The target is D,D-heptose 1,7-bisphosphate phosphatase from Nostocaceae.

Target sequence: MPAIFLDKDGTLIENVPNNVYPQLIEIKIGAIEGLQILSKAGYKLIVITNQSGVARDYFPESALAGVEARLNEILEKADLSLDGFYYCPHHPNGVISEYAIACECRKPKPGLILRAASEQNIDLPNSWFIGDNLSDVKAGHSAGCKTILIDQGNQSQPEMSRLGVADYILVNLSIAAQVICKHSGSNF

Starting nanobody, numbered sequentially: QVQLVESGGALVQPGGSLRLSCAASGFSFSFYDMRWYRQAPGKEREWVAYISFQGAETSYEDSVKGRFTISRDDARNTVYLQMNSLKPEDTAVYYCAKPKLGASWSSPYSWGQGTQVTVSS

Backbone model:
């Protein structure tokens, strides 16, 4: 079954540094609309997020439960649900030794995508990774997904665009959903 | 029904060696990083070692580096901890741990029951 893998910060929600405060979670323009299109088209919706703030002692790992809960609350009001919320708490340069690890799950490595695929029987070649950062595109590509880079023109990544590493570069999730459905030959 | 069953804990003399095993079931073992923790009497549970899925990366708490080796056998769904040059301060209950998911985490890990390691002085 195909899936849409999503970065959280800067893709699904507004990017607030080290945001583990549910009251500060704000859905990006076009995200609800895009997810509704993709859900109706039969895609699983799975969040894949780096949370190096745990390793850097900015917040405890337990704080991420509140983030997931608030995100689910917002999506449920739009008749959406996530099929998964996968995170990496590690960073090799972290200050908490338990999390200061070179792992296989931190993007751009594909570990969390591969875990989700094994657990949920995901058809990776027909799946997409949507994110706003090079690490998202590289993780999706390494896992065998198609990739979309979200770029609203304010955060340019010329090397990525010039090298053609993402399959598409688009302005938001609503447009991304339309392109995905057209690419696969599916209509809403 | 995740199950993690540690075994191999024993009484050993300082300088001795011991190998712990953790038999895992109820999840896609080969796609999970695994960890060992330990808890000495009256102390907090502390991290000991980490192994990534596929086994490519390992990491250790400073006091066990060079003495302990974590490994995995994905065909047998088992994680190991080889402990060499054991010291009295290594005395603890040793737990293996698997990451867990969900919005309502009472703990971000699933734990085994533990196995007692005692290093007598």

All structures, and all judgements of whether binding rises, falls or holds steady, are computed rather than measured.

## Variant 1

Modelled with the target, the binder's p.Gly102His variant seems to bind about as well as the starting design. Gly102 in CDR3 only grazes target Glu68, whereas histidine rests against it and forms a hydrogen bond. The added contact brings no evident benefit, and the starting design remains the current lead.

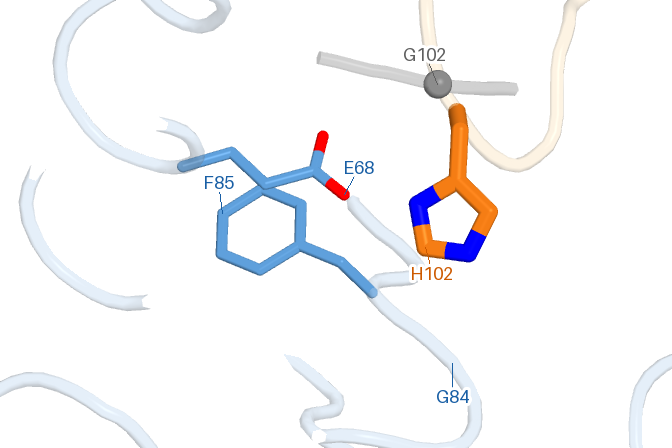
The p.Gly102His site, with the old residue gray, the new orange, and target Glu68, Gly84 and Phe85 blue. In every panel, a dashed line is a polar contact in that particular model; a bond that most other predictions lack is treated as absent in the text.

## Variant 2

For p.Pro108Met, the predicted direction of binding is sharply downward. Pro108 in CDR3 lies against target Glu61, but the methionine variant cannot be placed reliably. Proline restricts the backbone, so its removal may cost the loop a useful shape.

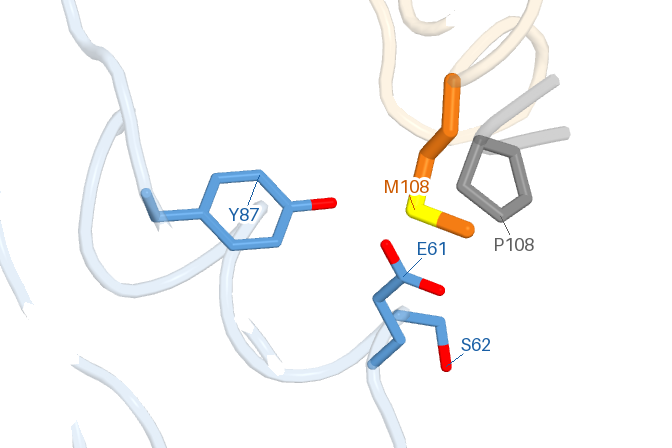
The p.Pro108Met site with target Glu61, Ser62 and Tyr87.

## Variant 3

Were the binder to take on p.Arg35Asn, the expected result would be a large loss of binding. Arg35 in CDR1 hydrogen-bonds to target His90. Asparagine is probably too short to span the gap, although there is no dependable model of this complex.

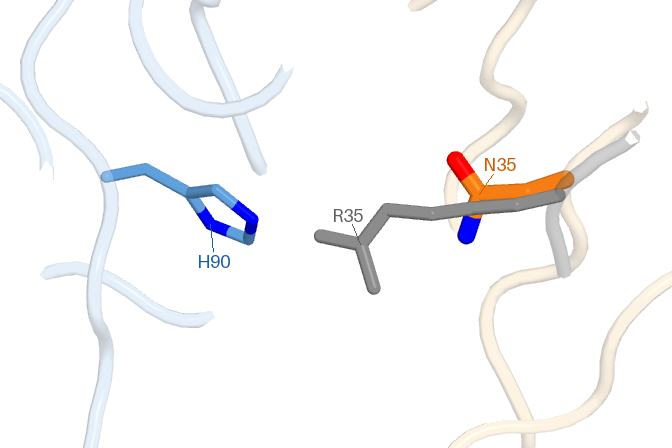
The p.Arg35Asn site with target His90.

## Variant 4

With p.Glu57Leu, the binder is predicted to hold the target about as firmly. Glu57 in CDR2 touches target Ala102 and sits near the similarly charged target Glu104. Leucine removes that charge and contacts target Ala102, Cys103 and Glu104. The repulsion may therefore be minor, and the substitution is not kept.

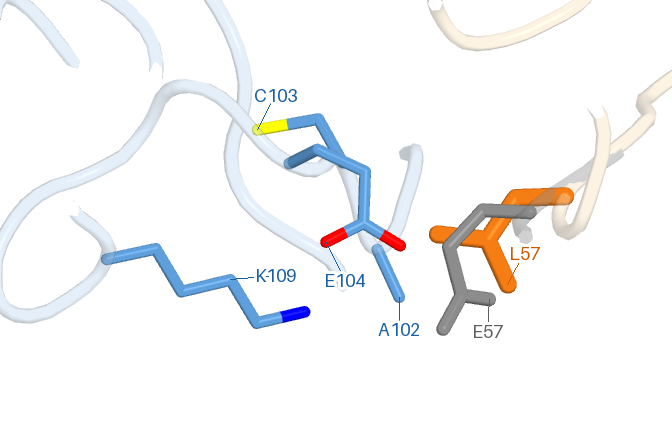
The p.Glu57Leu site with target Ala102, Cys103, Glu104 and Lys109.

## Variant 5

In the model, p.Leu101Glu + p.Ala103Asp appears to be a much weaker binder. In the current lead's CDR3, Leu101 rests on target Tyr86, and the Ala103 backbone hydrogen-bonds to target Glu68. The variant has no convincing bound arrangement. Added negative charge near an acidic surface is a plausible cause, but neither substitution can be blamed individually.

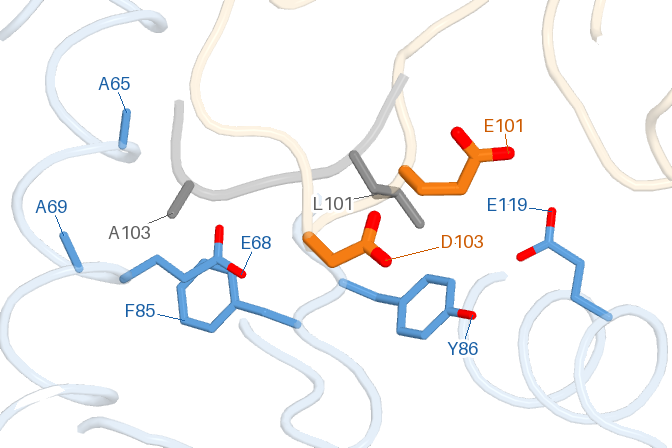
The p.Leu101Glu + p.Ala103Asp sites with target residues including Glu68, Tyr86 and Glu119.

## Variant 6

For p.Gln54Ser, predicted binding moves upward. Gln54 in CDR2 has no lasting target contact, whereas serine hydrogen-bonds to target Glu104 through both backbone and side chain. Binder Ser52 and the Phe53 backbone also gain bonds to that glutamate, and binder Glu57 no longer lies close to its charge. A small hydroxyl side chain seems to let the loop gather around the carboxylate. This variant becomes the current lead.

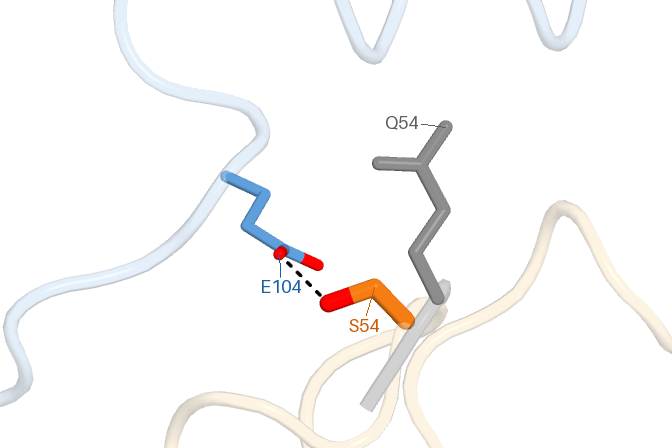
The p.Gln54Ser site with target Glu104.

## Variant 7

Were the current lead to acquire p.Pro99Glu + p.Lys100Asn, binding would be expected to improve. In CDR3, Pro99 only brushes target Arg115, and Lys100 makes no consistent contact. Both replacements hydrogen-bond to Arg115 through their backbones, and Glu99 also bonds to target His90.

Nearby, binder Leu101 gains packing and a backbone hydrogen bond with target Tyr87, while binder Arg35 switches from His90 to the backbone of target Glu98. Binder Asp33 loses its salt bridge to Arg115, and binder Tyr37 its packing against Glu98. The gain may reflect this whole rearrangement, and both substitutions are carried forward.

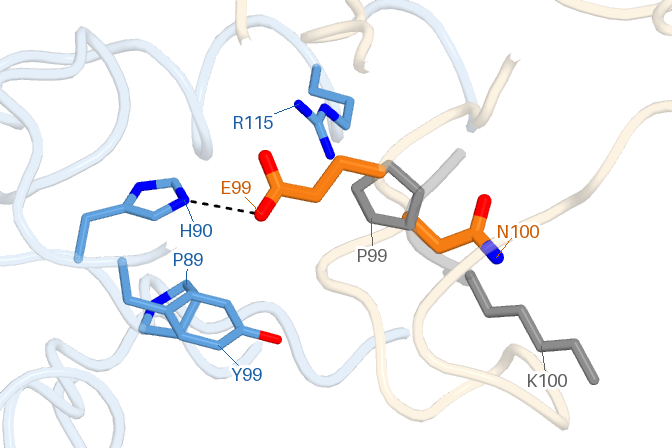
The p.Pro99Glu + p.Lys100Asn sites with target Pro89, His90, Tyr99 and Arg115.

## Variant 8

With p.Tyr50Glu, the binder is predicted to grip far less firmly. Tyr50 in CDR2 lies against target Ile101, and the variant yields no trustworthy complex. A carboxylate is presumably a poor substitute for an aromatic ring beside this hydrophobic side chain, so tyrosine stays.

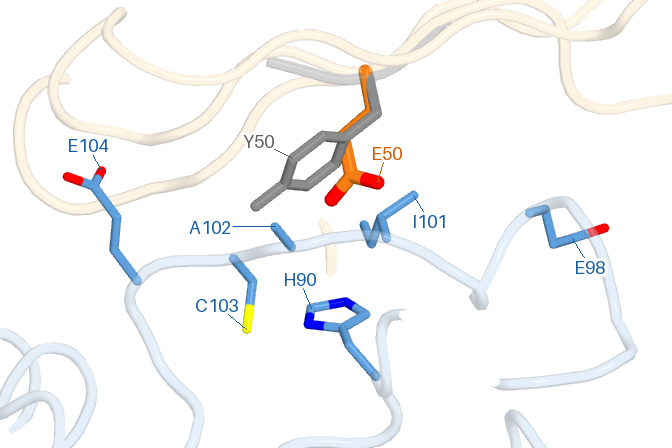
The p.Tyr50Glu variant laid onto the current lead's pose, with target residues including Glu98, Ile101 and Glu104.

## Variant 9

The modelled p.Phe53Trp variant seems little different as a binder. Either CDR2 ring contacts target Glu104, but tryptophan trades target Gly111 for Leu114. Binder Leu101 also shifts its packing from target Tyr87 to His90. The larger ring apparently just redistributes contacts and is not adopted.

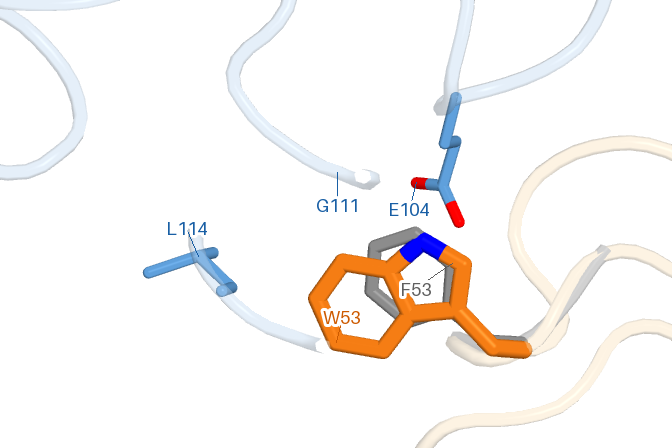
The p.Phe53Trp site with target Glu104, Gly111 and Leu114.

## Variant 10

For p.Leu101Asn, the computed direction of binding is upward. Binder Leu101 touches target Tyr87, Pro89, Cys105, Leu112 and Arg115. Asparagine retains only the Tyr87 packing and backbone bond, but adds a hydrogen bond to target Glu61. The binder also loses hydrogen bonds from Ser28 to target Ser118, and from the Glu99 and Asn100 backbones to Arg115.

A neutral amide suits a carboxylate partner, though the contacts do not show why this should outweigh the losses. The variant becomes the current lead.

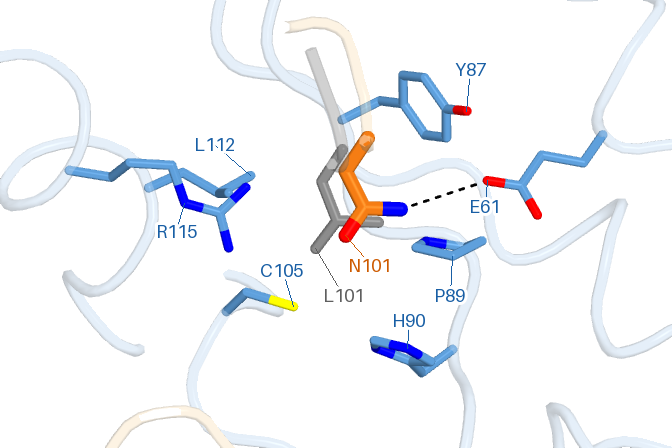
The p.Leu101Asn site with target residues including Glu61, Tyr87 and Arg115.

## Variant 11

Were the binder to carry p.Pro108Lys, predicted binding would fall steeply. Lysine preserves the packing against target Glu61, forms salt bridges with target Glu61 and Glu98, and hydrogen-bonds to target Tyr99. Among other shifts, however, binder Glu99 loses target His90, and binder Arg35 returns to it from the Glu98 backbone. As with methionine, losing proline's rigidity may be the real cost.

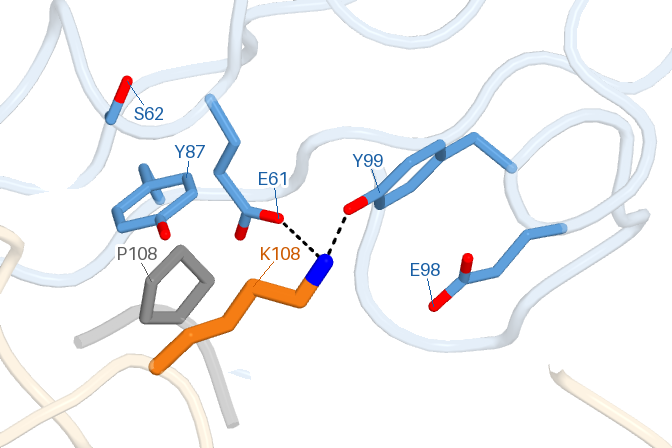
The p.Pro108Lys site with target residues including Glu61, Glu98 and Tyr99.

## Variant 12

With p.Phe53Ala + p.Glu57Leu, the modelled hold on the target is about as firm. Alanine gives up the ring's contact with target Gly111 and scarcely reaches target Glu104. Leucine adds Glu104 to position 57's contacts with target Ala102 and Cys103. The ring seems dispensable, although leucine could be compensating, and neither substitution is kept.

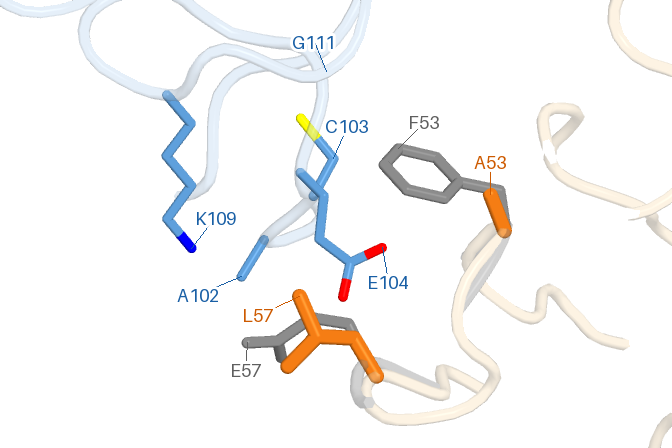
The p.Phe53Ala + p.Glu57Leu sites with target residues including Ala102, Glu104 and Gly111.

## Variant 13

The p.Phe53Tyr variant, as modelled, binds much like the current lead. Tyrosine covers target Glu104 and Gly111 as phenylalanine does, and binder Glu57 gains a salt bridge to target Lys109 without evident advantage. Position 53 again looks tolerant, and phenylalanine remains.

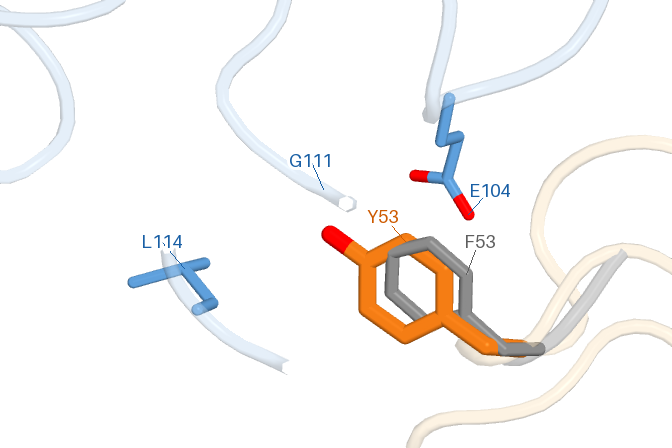
The p.Phe53Tyr site with target Glu104, Gly111 and Leu114.

## Variant 14

For p.Phe31Ile + p.Ser52Lys, predicted binding turns sharply downward. Phe31 in CDR1 lies across Leu114, Arg115 and Ser118 of a target helix, with its backbone bonded to Arg115. Ser52 in CDR2 hydrogen-bonds to target Glu104. The variant's placement is uncertain: isoleucine may fit the helix poorly, lysine may crowd the loop despite its complementary charge, or both.

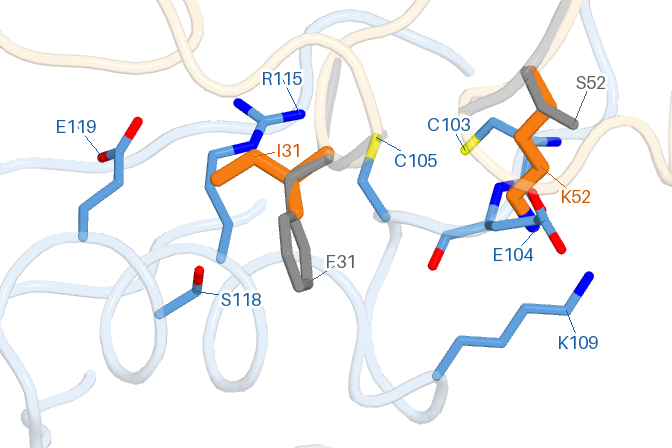
The p.Phe31Ile + p.Ser52Lys variant laid onto the current lead's pose, with target residues including Glu104, Arg115 and Ser118.

## Variant 15

Were the binder to take on p.Ala56Arg + p.Asn101Leu, little change in binding would be expected. In CDR2, arginine merely skims target Glu104, as alanine does. Leucine loses the bond to target Glu61 but regains packing with target Pro89, Cys105 and Leu112, while binder Asn100 recovers its backbone bond to target Arg115. This tempers the case for Asn101, although arginine's effect cannot be separated. The current lead stands.

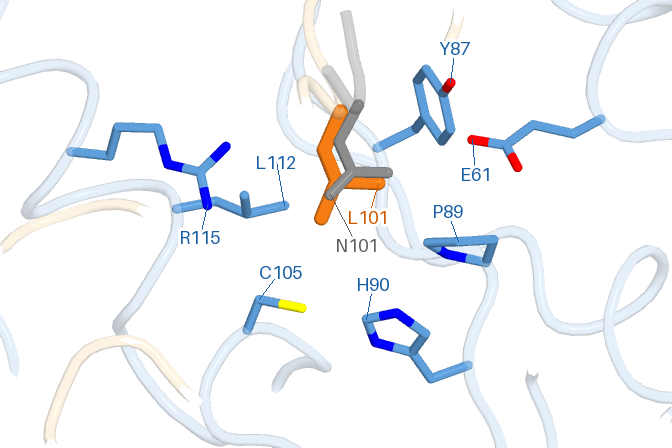
The p.Asn101Leu site with target residues including Glu61, Tyr87, Pro89 and Leu112.

## Variant 16

With p.Ser54Asp, the binder is predicted to hold the target less firmly. Aspartate touches target Glu104 but lacks serine's hydrogen bonds to it. Binder Ser52 loses its bond too, and binder Glu57 again lies near that carboxylate. Repulsion and lost bonds probably outweigh new packing by binder Ala56 and Trp105, so serine stays.

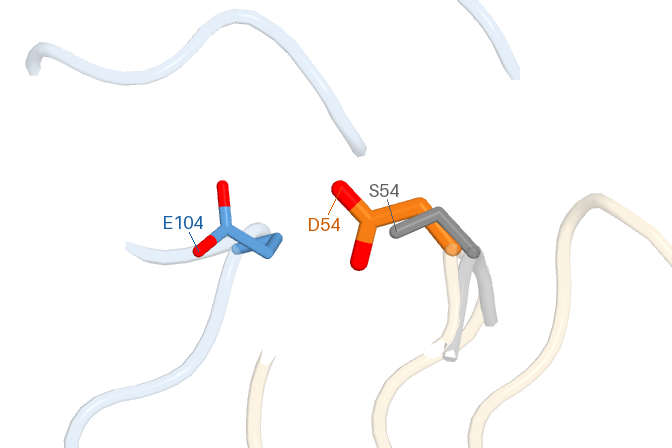
The p.Ser54Asp site with target Glu104.

## What the predictions favor

The best design carries p.Gln54Ser + p.Pro99Glu + p.Lys100Asn + p.Leu101Asn. Its interface is modelled with confidence, and it is predicted to bind far better than the starting nanobody.

Final sequence: QVQLVESGGALVQPGGSLRLSCAASGFSFSFYDMRWYRQAPGKEREWVAYISFSGAETSYEDSVKGRFTISRDDARNTVYLQMNSLKPEDTAVYYCAKENNGASWSSPYSWGQGTQVTVSS

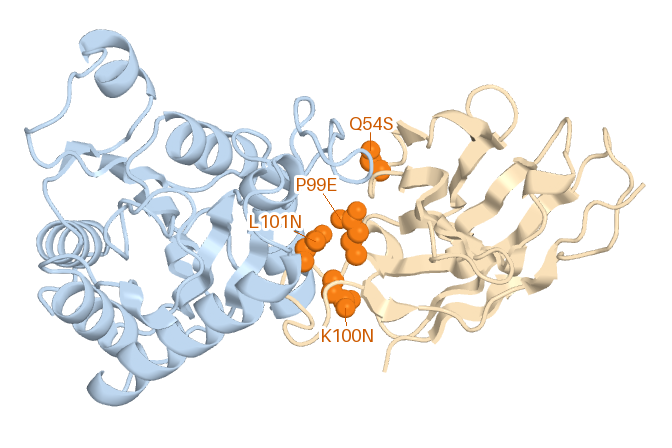
The final complex, with the target pale blue, the binder pale orange and the substituted side chains as orange spheres.

The predictions favor small, neutral hydrogen-bond donors at binder positions 52 and 54, around target Glu104. In CDR3 they favor Glu99 paired with Asn100, the glutamate reaching target His90, and proline at 108. Binder position 101 pairs its backbone with target Tyr87. Asparagine there also reaches target Glu61 and is preferred, though leucine is workable.

The favored interface retains the binder's aromatic Tyr50 against target Ile101, Phe31 and Tyr32 against the helix bearing target Arg115, and Tyr37, Trp47 and the long Arg35 at target Glu98. Of these, only Tyr50 and Arg35 are tested singly. Binder positions 53 and 57 tolerate the alternatives tried.

The predictions disfavor acids at binder positions 50 or 54, or at 101 and 103 together, as well as shortening Arg35, replacing Pro108 and combining Ile31 with Lys52. Additional contacts, even salt bridges, do not by themselves ensure stronger predicted binding.